Scientist: How does a small protein grip a surface crowded with arginines, whose charged tips need partners and whose long stems offer room for packing? That is the problem at this site on a bacterial AsnC family transcriptional regulator.

The target is: MAKASGKAAEQDTSWTFLTNHSHVLLCLAQDPEARMRDVAERVGITERAVQRIVSELEAAGYLVRSREGRRNRYEVKGDLPLRHPVEGHRNLDALIKLILGSKAKPSH

The starting 85-residue minibinder is: MSKEDIKLLEEILELMKNGGIYSPEFLKAFEKFIDALKSGEIEAEKYLEELEEEFEENKEKFSEDAEDLAEETLELIKEMLKRAQ

Predicted complex (target, then binder):
């Protein structure tokens, strides 16, 4: 019961520790060929919002897009520093490892 | 159709132009549809039909994510037009 209900109860909270930019990036770190529709469902935002976030992450250099047939593939550039001064001494790989551990694909 | 709706469609078009893989024919049709809405043309639905035709004729040239966003956008447009009536 607690395992099944935790999903709905957590969606009622007004805030989370990480932004949706982080959530989208973590989804792509875990699955570089994730369908944007599936990322949107996991994060709980519109597909348009996911694609906007991906565009912003690309423009900032954190993601590099390539194409595998009809699928996009995203490479995470984990050696870039995080953006806020409170966290800017750590790079993106540190965040990915914190949340995903050793399961995430290393970036270059 | 409201000015906010038209602004949202313009933002989506710009997103498509700056990312994803869409056919030029679809993007031109979408731009033409938005221009018709902005100019107040009476028969905006004829431009929507052209946009849908370009989607169906060219969707194999889209990436899967582009196809998904285009489908969602066409559904959104239909809902916007429905509310305006």

Colleague: All the complexes here are computed models, so every binding outcome is a prediction rather than a measurement. The binder meets the target mainly through helices 1 and 4 and the stretch leading into helix 4.

Scientist: With I42K, F62W and E72D in the binder, does binding go down?

Colleague: No, predicted binding goes up, and this candidate becomes the incumbent, the design that subsequent substitutions build on. Before and after, loop position 42 has no lasting contact, loop position 62 hydrogen-bonds through its backbone to target R70, and the acid at 72 in helix 4 lies near target E47. These contacts don't explain the gain.

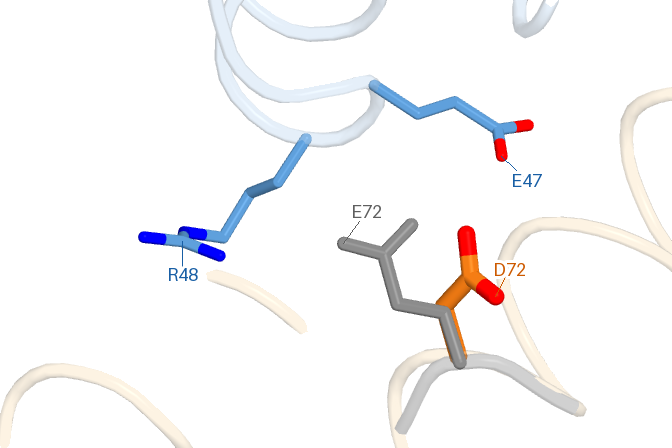
E72D beside target E47 and R48, with the old side chain gray, the new one orange and target residues blue. In every panel, a dashed line is a polar contact in that particular model; some don't hold up in repeat predictions, and the text doesn't count them.

Scientist: How does D65L with E67D compare with the incumbent?

Colleague: It falls far short in predicted affinity, with no reliable placement. In helix 4, D65 normally forms a salt bridge with target R71 and hydrogen bonds with target Q51, N72 and the M36 backbone, while E67 pairs with target R70. Leucine cannot replace a carboxylate's polar bonds, a likely cause, though E67D may contribute.

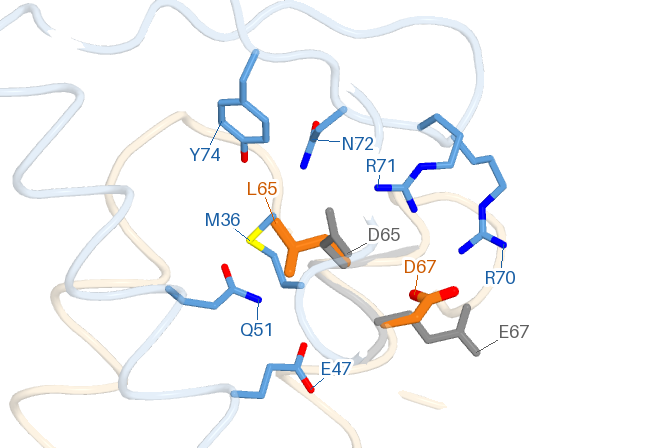
D65L and E67D overlaid on the earlier pose, near target M36, R70 and R71.

Scientist: Characterise the effect of D65R alone.

Colleague: Very unfavourable: modelled binding suffers badly, and the pose is uncertain. A long, positive side chain probably cannot fit where the small acid meets target M36 and R71.

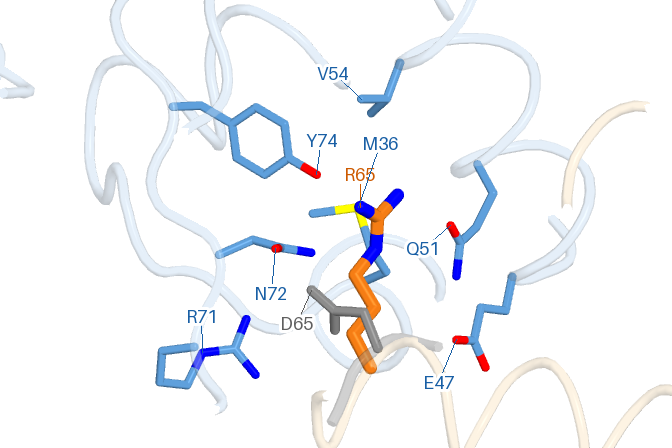
D65R overlaid on the earlier pose, near target M36, Q51 and R71.

Scientist: What is the impact of D68Q with L69I?

Colleague: Predicted binding strength decreases sharply, leaving no dependable pose. In the incumbent's helix 4, D68 pairs with target R35 and R37, and L69 rests against target R48 and Q51. Glutamine removes the charge and isoleucine branches closer to the backbone; either could be responsible.

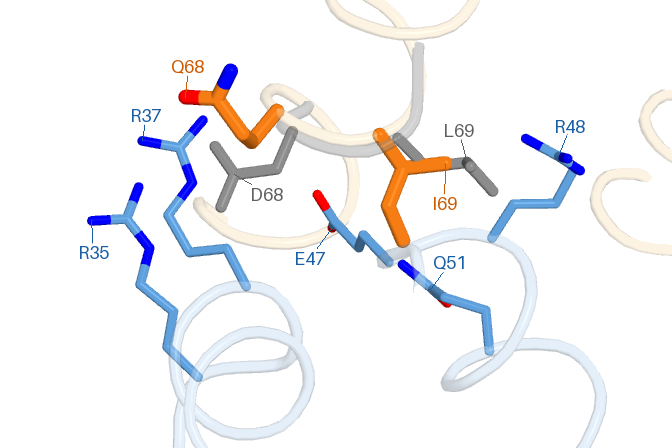
D68Q and L69I overlaid on the earlier pose, near target R35, R37, R48 and Q51.

Scientist: Would you expect K61L with L69R to help?

Colleague: No, it should greatly hinder engagement, and the candidate has no settled placement. K61 in helix 3 bonds to target R67 through its backbone, which leucine could also do. I therefore suspect L69R, which would put positive charge beside target R48, but the pair doesn't isolate it.

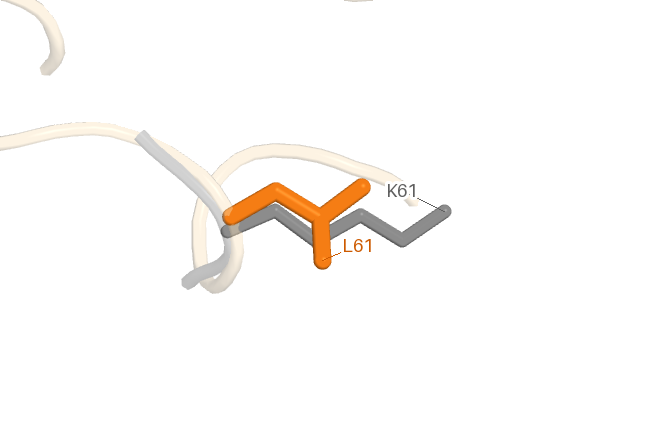
K61L overlaid on the earlier pose, with no target residue close enough to draw.

Scientist: Give me a call on E4K with L15F: keep, cut or indifferent?

Colleague: Indifferent; computed binding is flat, so the incumbent stays. In helix 1, position 4 has no stable target contact either way. Phenylalanine at 15 retains leucine's packing against target Q51 and R52 but loses R48, so a larger hydrophobe seems tolerated without benefit.

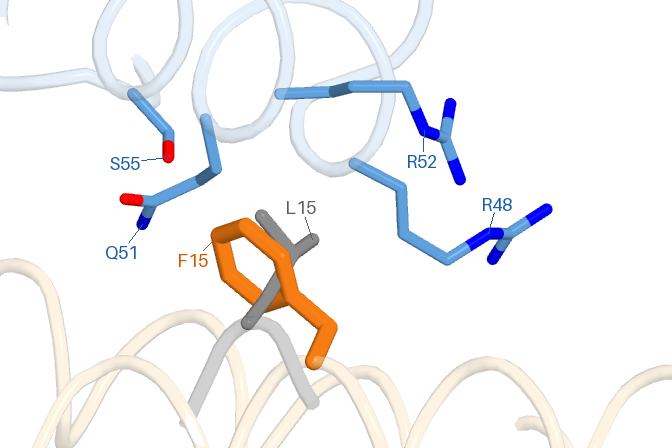
L15F beside target R48, Q51, R52 and S55.

Scientist: Does binding drop after L8E?

Colleague: No, it is predicted to stay level, and L8 is retained. This helix 1 position trades packing against target R48 for a salt bridge with it, apparently an even exchange.

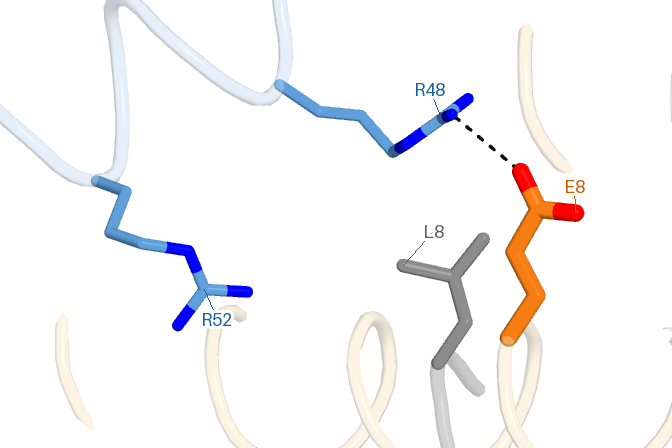
L8E beside target R48 and R52.

Scientist: How does E67N measure up against the incumbent?

Colleague: It falls short in predicted affinity. Glutamate forms a salt bridge with target R70, whereas the shorter, neutral asparagine only grazes it. Charge, reach or both seem to matter.

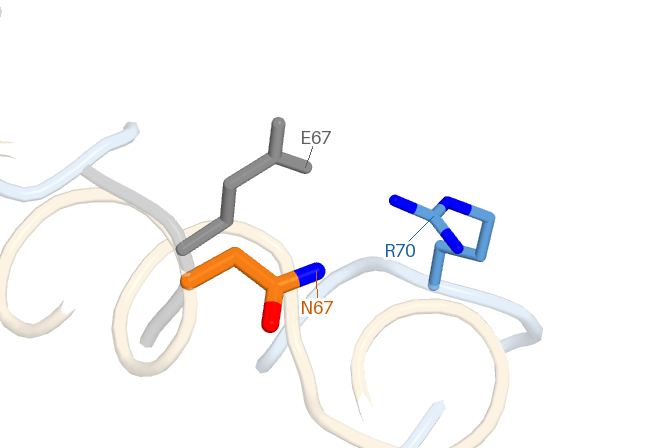
E67N beside target R70.

Scientist: How would you characterise D65R, E67M and L76Q together?

Colleague: Strongly unfavourable: computed binding suffers, and no trustworthy pose emerges. The acids pairing with target R71 and R70 both disappear, while L76, further along helix 4, has no regular contact to lose. D65R alone is damaging enough to account for this.

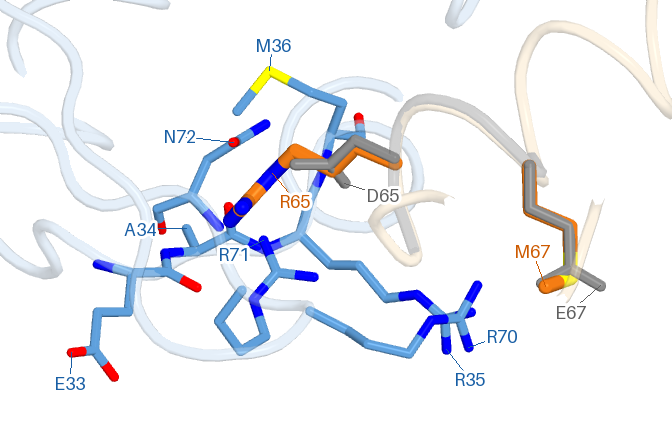
D65R and E67M overlaid on the earlier pose, near target M36, R70 and R71.

Scientist: Identify the impact of I12T.

Colleague: Predicted binding strength increases, making this the new incumbent. Both residues pack against target R48 from helix 1, so the contacts leave the reason open. A smaller side chain bearing a hydroxyl may better suit that charged neighbour.

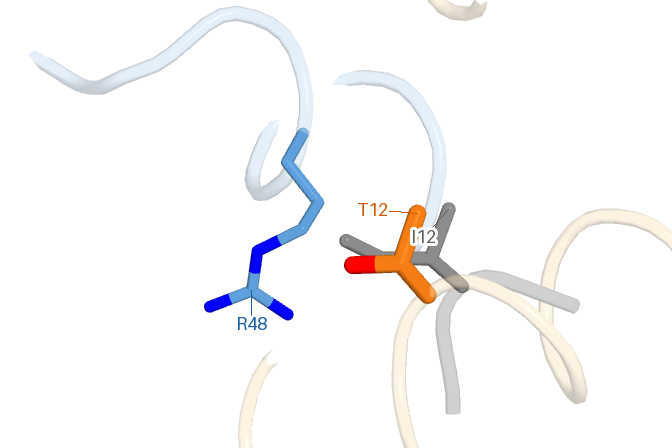
I12T beside target R48.

Scientist: Should K7R, E11M and L76F help engagement?

Colleague: No, they should hinder it. Positions 7 and 11 in helix 1, like 76, hold no steady contact in either design, although E11 pairs with target R52 in the starting model. Elsewhere, binder E71 gains a salt bridge to target R37, and binder S63 loses its packing against target R67. The cause is unclear.

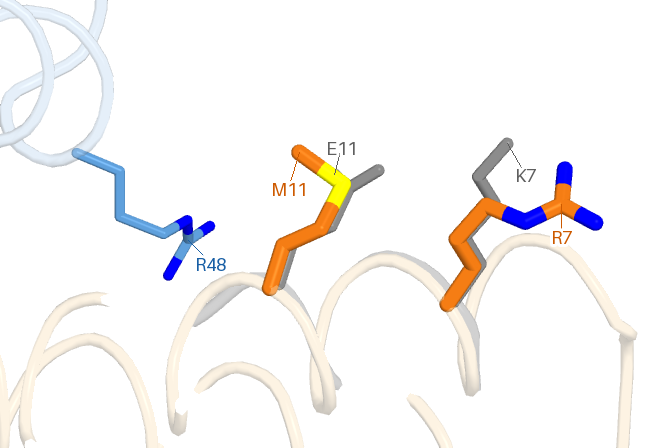
E11M and K7R with target R48.

Scientist: Keep, cut or indifferent for just E11M and L76F?

Colleague: Cut; predicted binding worsens even without K7R. M11 merely brushes target R52, and F76 finds no consistent partner. Losing an acid near a positive surface may hurt, but so might the bulkier residue at 76.

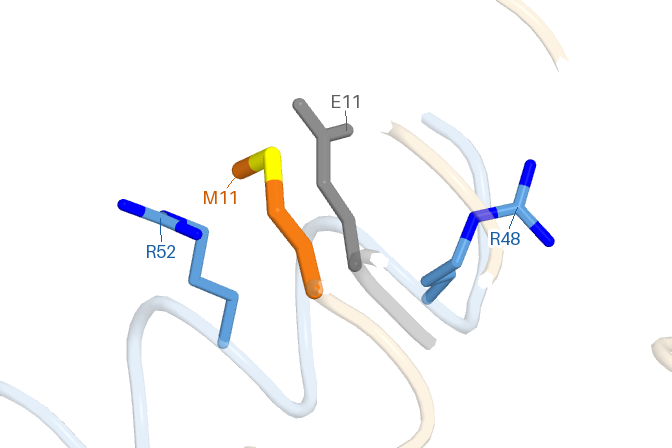
E11M with target R48 and R52.

Scientist: Does binding go down with I21E and E64D?

Colleague: No, it goes up in the prediction, and this candidate becomes the incumbent. Loop residue I21 hardly reaches target R65, whereas E21 lies against it, forms a salt bridge with it and hydrogen-bonds to target N72. In helix 4, D64 keeps the backbone bond and packing with target R70, and exchanges a salt bridge to target R35 for bridges to R70 and R71.

The backbones of binder G19 and E60 also gain bonds to target R65 and R70, respectively, while binder D65 regains its bridge to target R71 and loses its bond to N72. Better charge pairing plausibly helps, but neither substitution earns the credit alone.

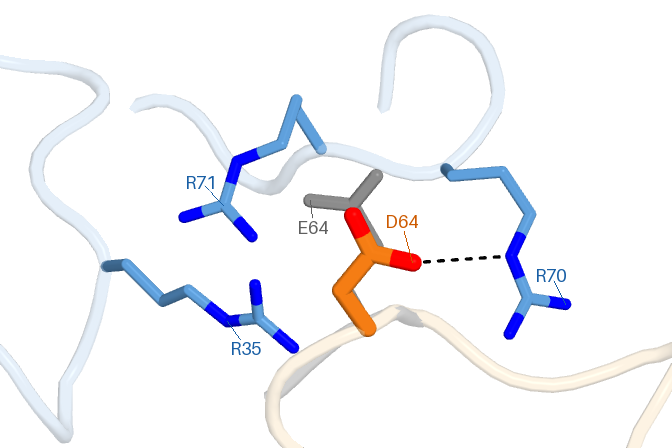
E64D beside target R35, R70 and R71.

Scientist: How does the candidate with T12W, K59E and D65F compare?

Colleague: Its predicted affinity falls far below the incumbent's, and its placement is unresolved. In the incumbent, T12 now hydrogen-bonds to target R48, and the backbone of K59 in helix 3 bonds to target R70. Tryptophan removes the hydroxyl, glutamate reverses a charge, and phenylalanine removes the acid facing target M36 and R71. Earlier substitutions at 65 make D65F my main suspect.

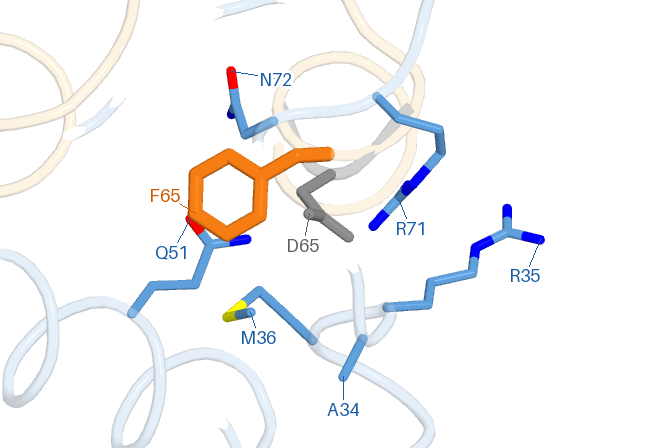
D65F overlaid on the earlier pose, near target M36, Q51 and R71.

Scientist: Characterise K59S.

Colleague: Neutral: expected binding is essentially unaltered, and K59 stays. The backbone bond to target R70 fades to a glancing contact, suggesting that neither that bond nor the lysine is essential.

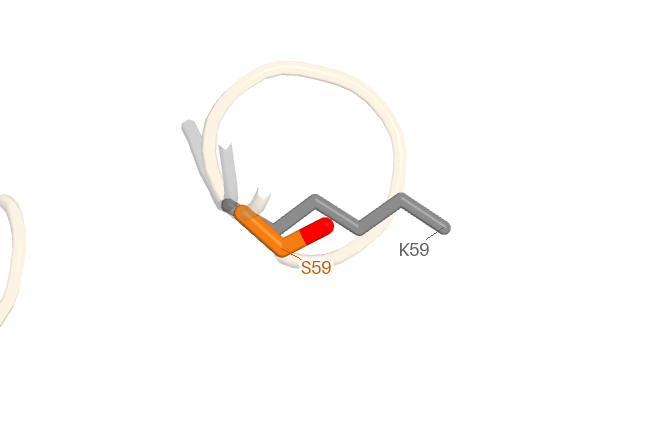
K59S, with no target residue close enough to draw.

Scientist: What do D64Y and L69H do to binding strength?

Colleague: It decreases greatly in the model. Y64 keeps the backbone bond to target R70 and leans on target R35 and R70, but both salt bridges vanish. H69 touches target Q51 but no longer R48. Binder T12 and G19 also lose their hydrogen bonds, and E21 its packing, although D65 recovers its bond to target N72. Lost charge pairing and poorer packing may both contribute.

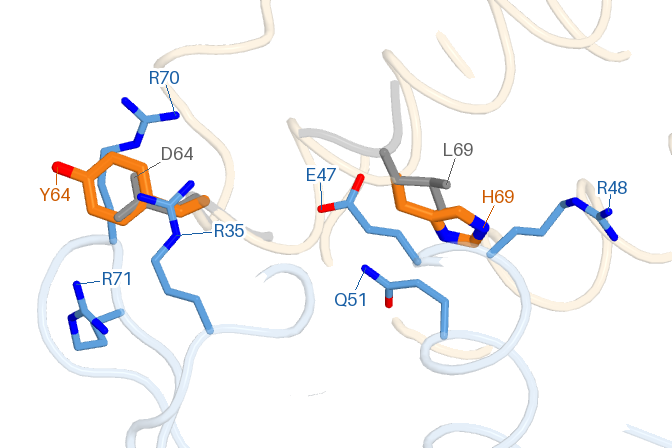
D64Y and L69H among target R35, R48, Q51, R70 and R71.

Scientist: Would you expect T12L to help?

Colleague: No, it should hinder engagement. Plain packing replaces the hydrogen bond to target R48, and binder D64 stops resting against target R71. Together with I12T, this suggests that a small polar residue suits the position better than a larger hydrophobe.

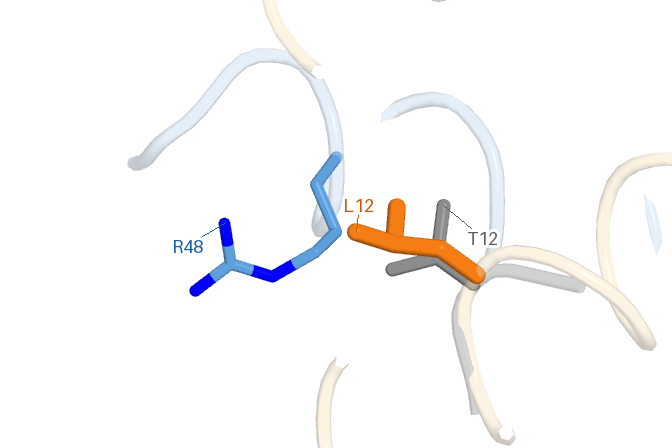
T12L beside target R48.

Scientist: Your call on L8K: keep, cut or indifferent?

Colleague: Cut; computed binding worsens. Both side chains only skim target R48, so direct contact explains little. Since glutamate is tolerated here in an earlier design, repulsion between lysine and the arginine-rich surface is a reasonable inference. Binder T12 gains packing against target R48, evidently without compensating.

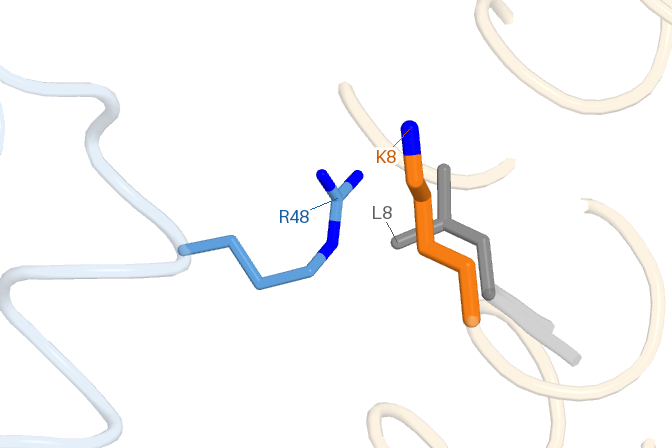
L8K beside target R48.

Scientist: Which design comes out best overall?

Colleague: The one carrying I12T, I21E, I42K, F62W, E64D and E72D. It is predicted to bind far better than the start, with a confidently modelled interface.

Its sequence is: MSKEDIKLLEETLELMKNGGEYSPEFLKAFEKFIDALKSGEKEAEKYLEELEEEFEENKEKWSDDAEDLAEDTLELIKEMLKRAQ

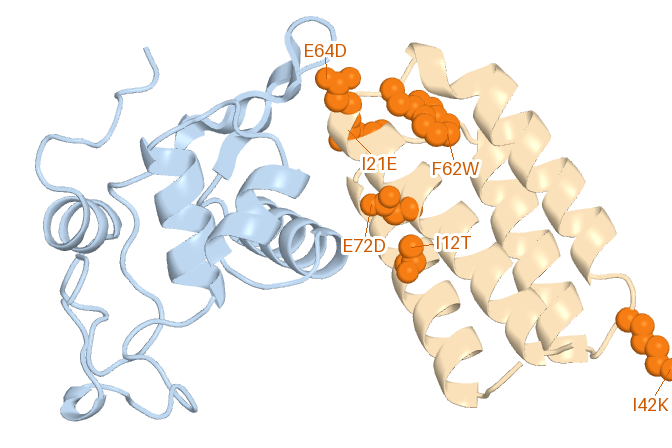
The final complex, with the target pale blue, the binder pale orange and side chains that differ from the start as orange spheres.

Scientist: So what does this target want from a binder?

Colleague: The predictions favor an acidic helix 4, with D64, D65 and E67 facing target R70 and R71, and D68 and D72 facing the target's R35 and R37 patch. Single substitutions support D65 and E67; evidence for the others comes from combinations. They also favor leucine at 69 against target R48 and Q51, a hydrophobe at 15, a small hydrogen-bonding threonine at 12 and, probably, glutamate at 21 for target R65.

Binder residues 59 to 62 bond through their backbones, so their side chains may matter less. The models argue against positive charge at 8 or 65, larger hydrophobes at 12, bulky replacements at 65, and neutralising the acids that meet the target's arginines.